Mutations in an antibody Fv against an LSM domain-containing protein

The starting design is an antibody Fv modelled against an LSM domain-containing protein from Planctomycetota.

Target: MGRSVEESLVEELAGLVGRPVVLDTAGSVVYLGTLLKISGAGFWLGDADLHDTSEGHATKEGYILEAKNVGIRVNRKHLFVLRSAVISLSALEDVSDS

Starting design: VH: EVQLVESGGGLVQPGGSLRLSCATSGFTFRISVMSWVRQAPGKGLVWIGEVSANGNYTNYTPSLKDQFTISRDNAKNTLYLQMNSLRAEDTAVYYCTRSLQWFLDSEEFLFPYWGQGTLVTVSS VL: DIQMTQSPSSLSASVGDRVTITCRASQDVSNFVNWYQQKPGKAPKLLIYYADNLESGVPSRFSGSGSGTDFTFTISSLQPEDIATYYCQQLMGIYWTFGQGTKLEIK

Predicted starting complex, target first:
């Protein structure tokens, strides 16, 4: 009654390629960037921001919203993020404003 | 049955251009990352580049980036390679391939498929 | 980008011999290395995926091992039909790269 769960997930992830994404972690680190390539080991990001919110005053959510509104503060041309480090993946444009 | 059939190869003069096609069937093309690989006579395999399933991202071996353009037509299940400014060192068999797919634990995404290749000869 | 250094470039062995081919990656590629067999005039055929997984229908005399930067491909008992060129390929980097190939001949 439809596609396999794995095929549906692959299709959803493939739709994110070429778009700015948010890779969230359990800790204070967040990764922002253009999703270039997905492998079994993780994610290649282009024009990426590796950001640790532990030293600033902004929340992770506030930092992400700022990036949506004013752009990603690139500090990595290419960045590979291990799959095991990521708890969620979303398109930056889908981040809620309120 | 999976098929990848390259076409458009042949003899071309130095400085010329050529467009290769790869017609596919037997797998879900629209969710597959597709690649081109070439092999000069008596030499090893060289990955040229890839195009994402949605067509929004192409990625090339840096030394080849400005010479080749990979594109796809998901409505026709067809992959393309545009080759420009061809030189003698571009003489090779060109293979269409389905890249290994990222997957969560399914073997169906580990099946790389290869066409039989099409020969491009660059000679004056 | 990640370079794969394959050795030896050519190898002669007798039927029944154990054959070993190695690849070294210029940086850590975890287990994301494939091994291919290519016979003259044919497209490459996948034998081993992700370092040590045998592709369906491939004889058990073929095996692979390794992780990180050093990878080994083994034919436990060489058969006449194993005459071919063998390639490793890394699939970790943003650019996928092949080793230079190892041409295997029977003495």
């Amino acid at each position: 009654m439809g596609r396999s769960v794995e095929e549906s997930l692959v299709e959803e992830l493939a739709g994110l390629v070429g778009r700015p994404v948010v890779l969230d972690t359990a800790g204070s680190v967040v990764y922002l960037g253009t999703l270039l390539k997905i492998s079994g080991a993780g994610f290649w990001l282009g024009d990426a921001d590796l950001h640790d919110t532990s030293e600033g005053h902004a929340t992770k959510e506030g930092y992400i919203l700022e990036a949506k509104n004013v752009g990603i503060r690139v500090n990595r041309k290419h960045l590979f993020v291990l799959r095991s480090a990521v708890i969620s993946l979303s398109a930056l444009e889908d981040v809620s404003d309120s | 049955e999976v098929q990848l059939v390259e076409s458009g190869g042949g003899l071309v003069q130095p400085g010329g251009s050529l467009r290769l096609s790869c017609a596919t069937s037997g797998f879900t093309f629209r969710i597959s990352v597709m690649s081109w690989v070439r092999q000069a006579p008596g030499k090893g395999l060289v990955w040229i580049g890839e195009v994402s399933a949605n067509g929004n991202y192409t990625n090339y071996t840096p030394s080849l980036k400005d010479q080749f353009t990979i594109s796809r037509d998901n409505a026709k299940n067809t992959l393309y390679l545009q080759m420009n400014s061809l030189r003698a060192e571009d003489t090779a068999v060109y293979y269409c391939t389905r890249s290994l797919q990222w997957f969560l634990d399914s073997e169906e995404f580990l099946f790389p498929y290869w066409g039989q290749g099409t020969l491009v000869t660059v000679s004056s | 980008d990640i370079q794969m250094t394959q050795s030896p470039s050519s190898l002669s062995a007798s039927v029944g011999d154990r054959v070993t081919i190695t690849c070294r990656a210029s940086q850590d590629v975890s287990n994301f290395v494939n091994w291919y067999q290519q016979k003259p005039g044919k497209a490459p055929k996948l034998l081993i995926y992700y370092a040590d997984n045998l592709e369906s229908g491939v004889p058990s005399r073929f095996s692979g091992s390794g992780s990180g930067t050093d990878f080994t491909f083994t034919i436990s008992s060489l058969q006449p039909e194993d005459i071919a060129t063998y390639y490793c390929q890394q699939l970790m980097g943003i650019y996928w790269t092949f080793g230079q190939g190892t041409k295997l001949e029977i003495k």

Numbering runs sequentially along each chain. Binder residues are marked VH or VL, and all others belong to the target. Structures and changes in binding are computed here, and none is measured.

CDR-H1 and CDR-H3 lie along a target helix, where VH Arg30 forms a salt bridge with Glu11 and VH Phe109 touches Glu6 and Val10. CDR-H2 covers Val17 and Leu36. Lys37 pairs with VH Glu50 and rests against VL Trp96, while the rest of CDR-L3 reaches Trp44, His78 and Phe80. Each variant is built on and compared with the incumbent, the best design so far.

Variant 1. VH Y57V changes a CDR-H2 tyrosine that rests on Val17 and Leu36. True or false: the variant is predicted to bind less tightly.

Result: False; predicted binding is tighter, and this becomes the incumbent. Valine keeps both contacts, and VH Asn56 gains a hydrogen bond to the Val17 backbone. A compact hydrophobic side chain probably lets the loop settle closer.

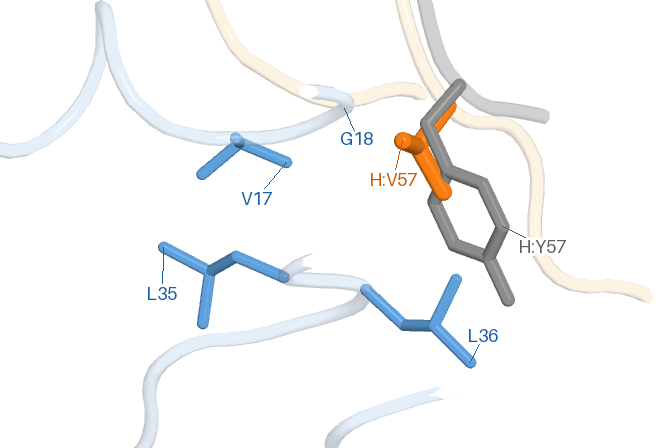
VH Y57V beside Val17 and Leu36, with the old side chain gray, the new one orange and target residues blue. Each close-up shows one of several predicted models, with close polar atoms joined by dashes; the text follows the consensus of the predictions, so the two can differ.

Variant 2. VH L104I and F109I alter two CDR-H3 residues that both touch Glu6 and Val10, with VH Leu104 also reaching Leu9. Do they weaken predicted binding?

Result: Yes, they do. VH Ile104 shifts to Val10, Leu13 and the Arg83 backbone, VH Ile109 has no stable contact, and VH Ser106 loses its hydrogen bond to Glu6. The loop's hold on the helix seems disturbed, though neither mutation can be blamed alone.

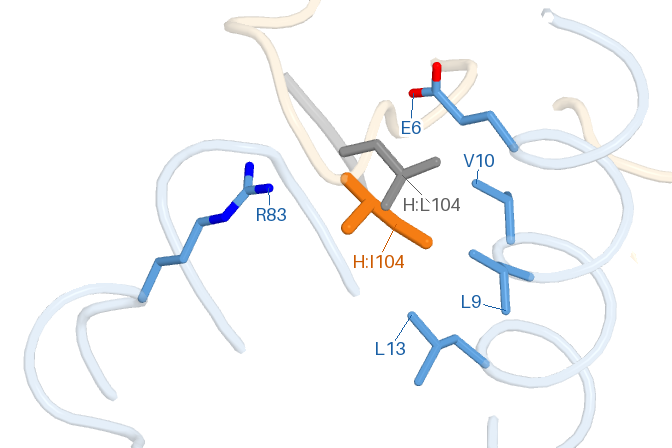
VH L104I near Val10, Leu13 and Arg83.

Variant 3. VH W102S replaces a tryptophan lying on Ser39 and Gly40. VL I94L changes a residue that touches Leu36 and Trp44 and hydrogen-bonds to Lys37 through its backbone. What happens to predicted binding?

Result: It goes up, and both mutations are carried forward. VH Ser102 only grazes the target, but VL Leu94 adds packing against Lys37 and His78. VH Phe103 now engages Arg83, and VH Asn59 bonds to the Leu36 backbone. Either the lost bulk or the reshaped branch could be responsible.

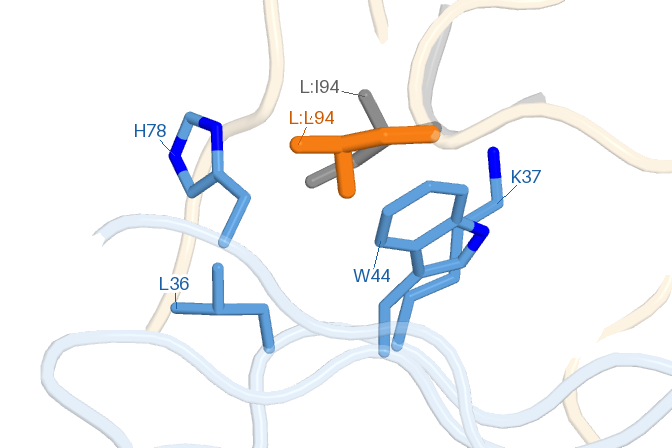
VL I94L among Leu36, Lys37, Trp44 and His78.

Variant 4. VL G93E adds a side chain to a CDR-L3 glycine whose backbone hydrogen-bonds to Lys37. Could it boost predicted affinity?

Result: No, it likely reduces it. The backbone bond survives, but glutamate finds no salt bridge, VL Leu94 leaves His78, and VH Asn59 loses its bond to Leu36. The loop may need glycine's small size or flexibility.

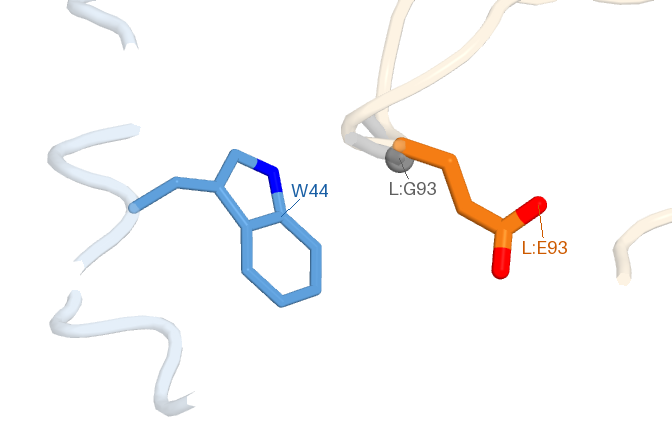
VL G93E near Trp44.

Variant 5. VL F32Y adds a hydroxyl to the CDR-L1 ring that lies against Gly40 and Ala41. Does predicted binding drop?

Result: No, it holds about steady, and the incumbent stays. Tyrosine keeps the packing and hydrogen-bonds to the backbone of both residues. These bonds may only repay the cost of displacing water.

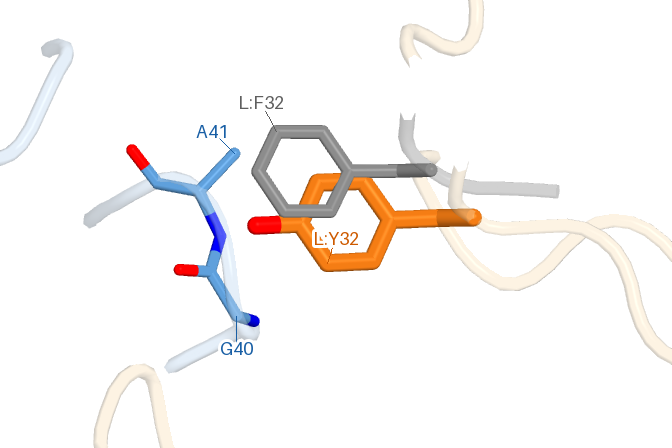
VL F32Y against Gly40 and Ala41.

Variant 6. VH V57T puts a hydroxyl in place of a methyl on the valine touching Val17 and Leu36. Is this variant predicted to be the better binder?

Result: No, it is predicted to be far worse. Threonine keeps Leu36 but loses Val17, and the bonds from VH Asn56 and VH Asn59 to the target backbone disappear. Since the shapes are so similar, polarity is the likely problem.

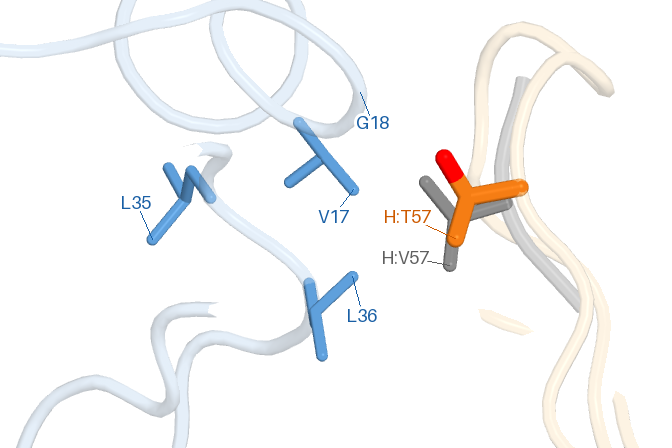
VH V57T beside Val17 and Leu36.

Variant 7. VH S52F and V57F replace a serine touching Val17 and the valine touching Val17 and Leu36. True or false: predicted binding is weaker.

Result: True, much weaker. The rings add contacts with Lys37 and Gly18, but VH Asn54 and VH Asn56 lose their bonds to the Val17 backbone, and VH Glu50 no longer packs against Lys37. Together the rings probably crowd CDR-H2.

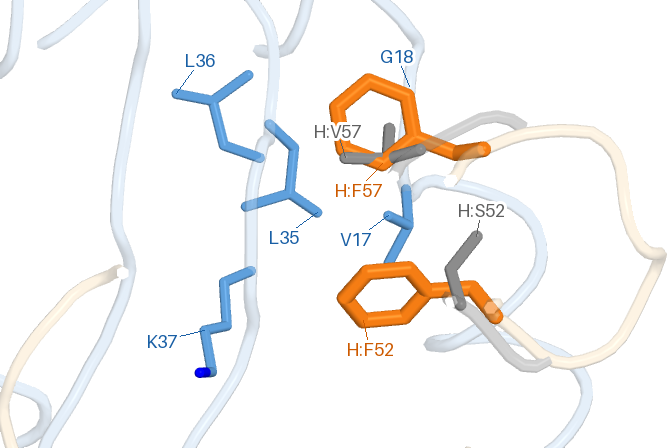
VH S52F and V57F around Val17, Gly18, Leu36 and Lys37.

Variant 8. VH D105P replaces a CDR-H3 aspartate that has no lasting contact with the target. Does it weaken predicted binding?

Result: No, binding looks essentially unaffected, and the incumbent remains. Proline merely brushes Glu6, so this position appears to contribute little.

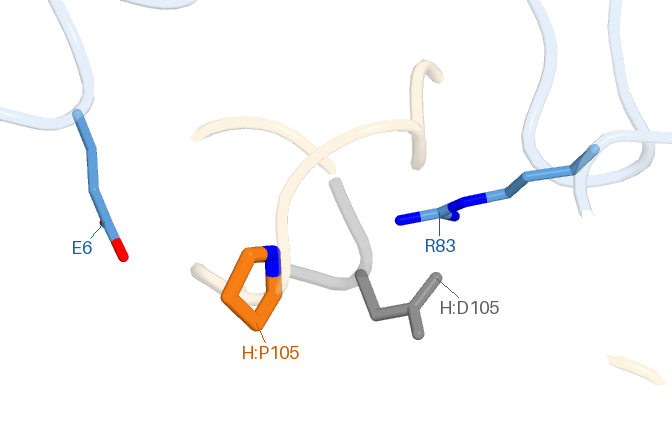
VH D105P near Glu6 and Arg83.

Variant 9. VH F109Y changes the phenylalanine that now rests on Val10. What is expected to happen to binding?

Result: It likely stays put, so phenylalanine is retained. Tyrosine leaves Val10 to lie against Glu7 and hydrogen-bond with it, apparently an even trade.

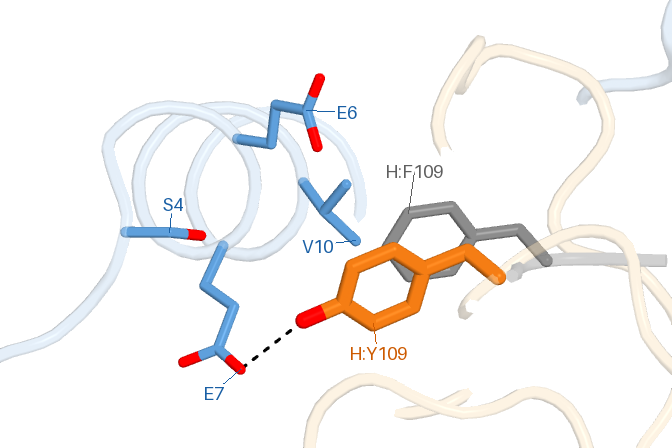
VH F109Y near Glu7 and Val10.

Variant 10. VL G93V and L94F enlarge two residues whose backbones bond to Lys37; the leucine also touches Leu36, Trp44 and His78. Could they raise predicted affinity?

Result: No, it falls sharply. VL Val93 reaches Trp44 but loses the Lys37 bond, VL Phe94 misses His78, and the backbone bond from VL Met92 to Trp44 breaks. Added bulk plausibly distorts CDR-L3, although the mutations' separate effects are unknown.

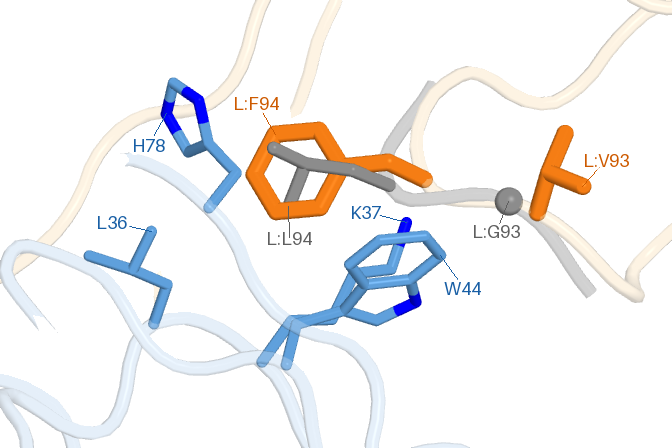
VL G93V and L94F beside Leu36, Lys37, Trp44 and His78.

Variant 11. VH S102N changes the serine that skims Ile38, Ser39 and Gly40. Does modelled binding drop?

Result: No, it stays roughly level, and serine is kept. Asparagine hydrogen-bonds to the Gly40 backbone without clear benefit, suggesting that either small polar residue serves.

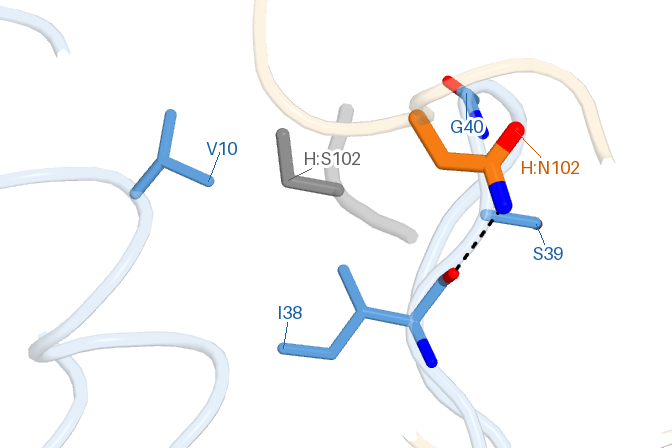
VH S102N near Ile38, Ser39 and Gly40.

Variant 12. VH N59D puts a charge on the CDR-H2 residue that hydrogen-bonds to the Leu36 backbone. Is this variant predicted to bind better?

Result: No, it is predicted to bind worse. Aspartate hardly reaches Leu36, VL Leu94 loses that residue too, and VL Gly93 loses its bond to Lys37. Unlike asparagine, charged aspartate cannot donate a hydrogen bond to a backbone carbonyl, which may start the disruption.

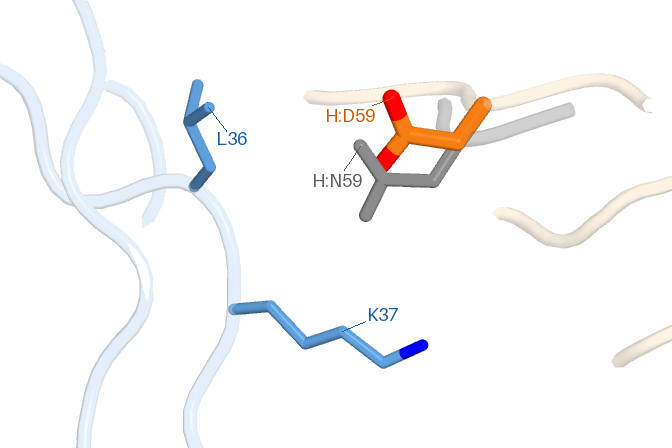
VH N59D beside Leu36 and Lys37.

Variant 13. VL Y95Q replaces a CDR-L3 tyrosine in faint contact with His78. True or false: the variant is expected to bind less tightly.

Result: False; predicted binding is roughly equal, and the incumbent stands. Glutamine makes no consistent contact. VH Asn59 and VL Leu94 lose their contacts with Leu36 here too, so those losses alone cannot explain variant 12.

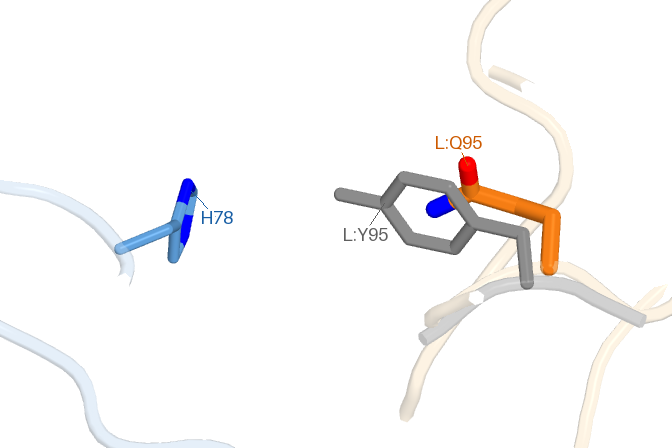
VL Y95Q near His78.

Variant 14. VH V57N places an amide where valine meets Val17 and Leu36. Does it weaken predicted binding?

Result: Yes, it does. Asparagine touches Leu36 and bonds to its backbone, but the Val17 contact goes, along with the bond from VH Asn56. As with threonine, a polar group seems a poor substitute for hydrophobic packing.

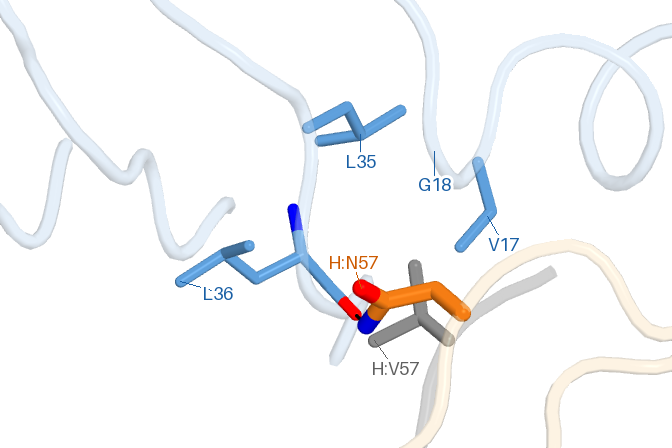
VH V57N beside Val17 and Leu36.

Variant 15. VH N54S shortens a CDR-H2 residue that hydrogen-bonds to the backbone of Ala14 and Val17. What happens to predicted binding?

Result: It changes little, and the incumbent holds. Serine loses these bonds and VH Ser52 leaves Val17, while CDR-H3 picks up contacts with Glu6 and Glu7. Either these compensate or the lost bonds were worth little.

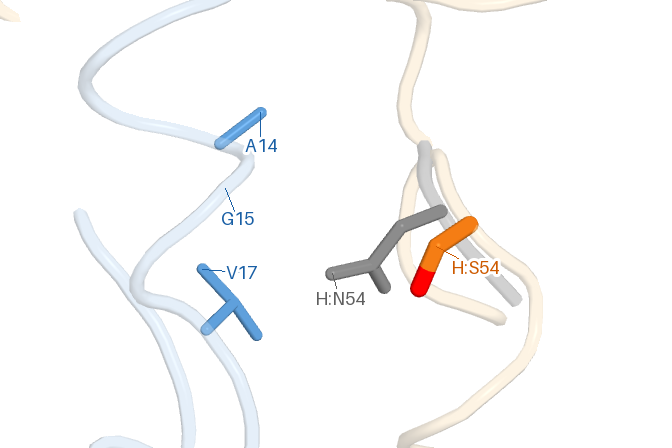
VH N54S near Ala14, Gly15 and Val17.

Variant 16. VL W96R replaces the CDR-L3 tryptophan lying against Lys37. Could it boost predicted affinity?

Result: No, the prediction is far worse. The variant has no reliable modelled placement, so its contacts cannot be read. Removing an aromatic surface and setting a positive charge beside lysine would both plausibly hurt.

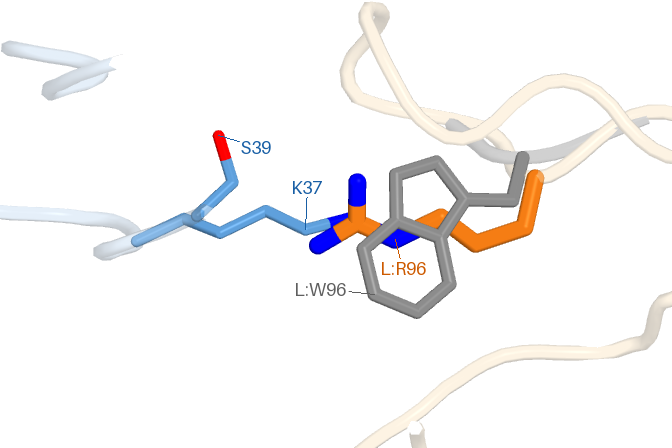
VL W96R, overlaid on the earlier design's pose, near Lys37 and Ser39.

Variant 17. VH L104Y changes the leucine that touches Leu9 and Val10. Does predicted binding drop?

Result: No, it climbs, and the mutation is kept. Tyrosine rests on Val10 and Leu13. Isoleucine reached both in variant 2, where VH Phe109 was also replaced, so contacts alone do not explain the gain; the broad ring may cover the helix better.

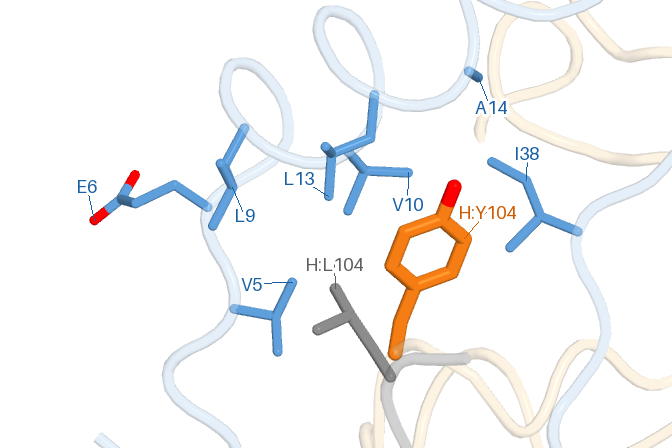
VH L104Y beside Leu9, Val10 and Leu13.

The best design overall is variant 17, carrying VH Y57V, W102S and L104Y with VL I94L. Its interface is modelled with confidence, and it is predicted to bind far better than the starting design.

Final design: VH: EVQLVESGGGLVQPGGSLRLSCATSGFTFRISVMSWVRQAPGKGLVWIGEVSANGNVTNYTPSLKDQFTISRDNAKNTLYLQMNSLRAEDTAVYYCTRSLQSFYDSEEFLFPYWGQGTLVTVSS VL: DIQMTQSPSSLSASVGDRVTITCRASQDVSNFVNWYQQKPGKAPKLLIYYADNLESGVPSRFSGSGSGTDFTFTISSLQPEDIATYYCQQLMGLYWTFGQGTKLEIK

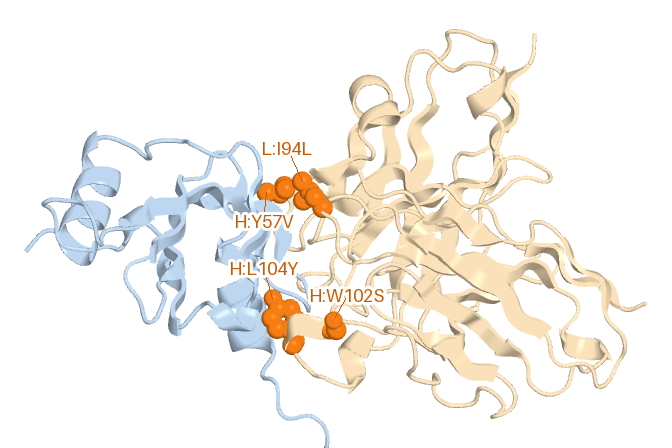
The final complex, with the target pale blue, the binder pale orange and the side chains that differ from the start as orange spheres.

For this target, the predictions favor a compact hydrophobic residue at VH 57 against Val17 and Leu36, with asparagine at VH 59. Around Lys37 they favor VL Trp96, VL Gly93 and VL Leu94, alongside the untested salt bridge from VH Glu50. On the helix they favor tyrosine at VH 104 over Val10 and Leu13, and accept phenylalanine or tyrosine at VH 109. Serine or asparagine suffices at VH 102, and the changes tried at VH 54, VH 105, VL 32 and VL 95 matter little.

They disfavor polar residues at VH 57, paired rings at VH 52 and 57, paired isoleucines at VH 104 and 109, added bulk across VL 93 and 94, acids at VH 59 or VL 93, and arginine at VL 96. An extra hydrogen bond alone brings no clear predicted gain, and well-fitted nonpolar packing appears to matter more.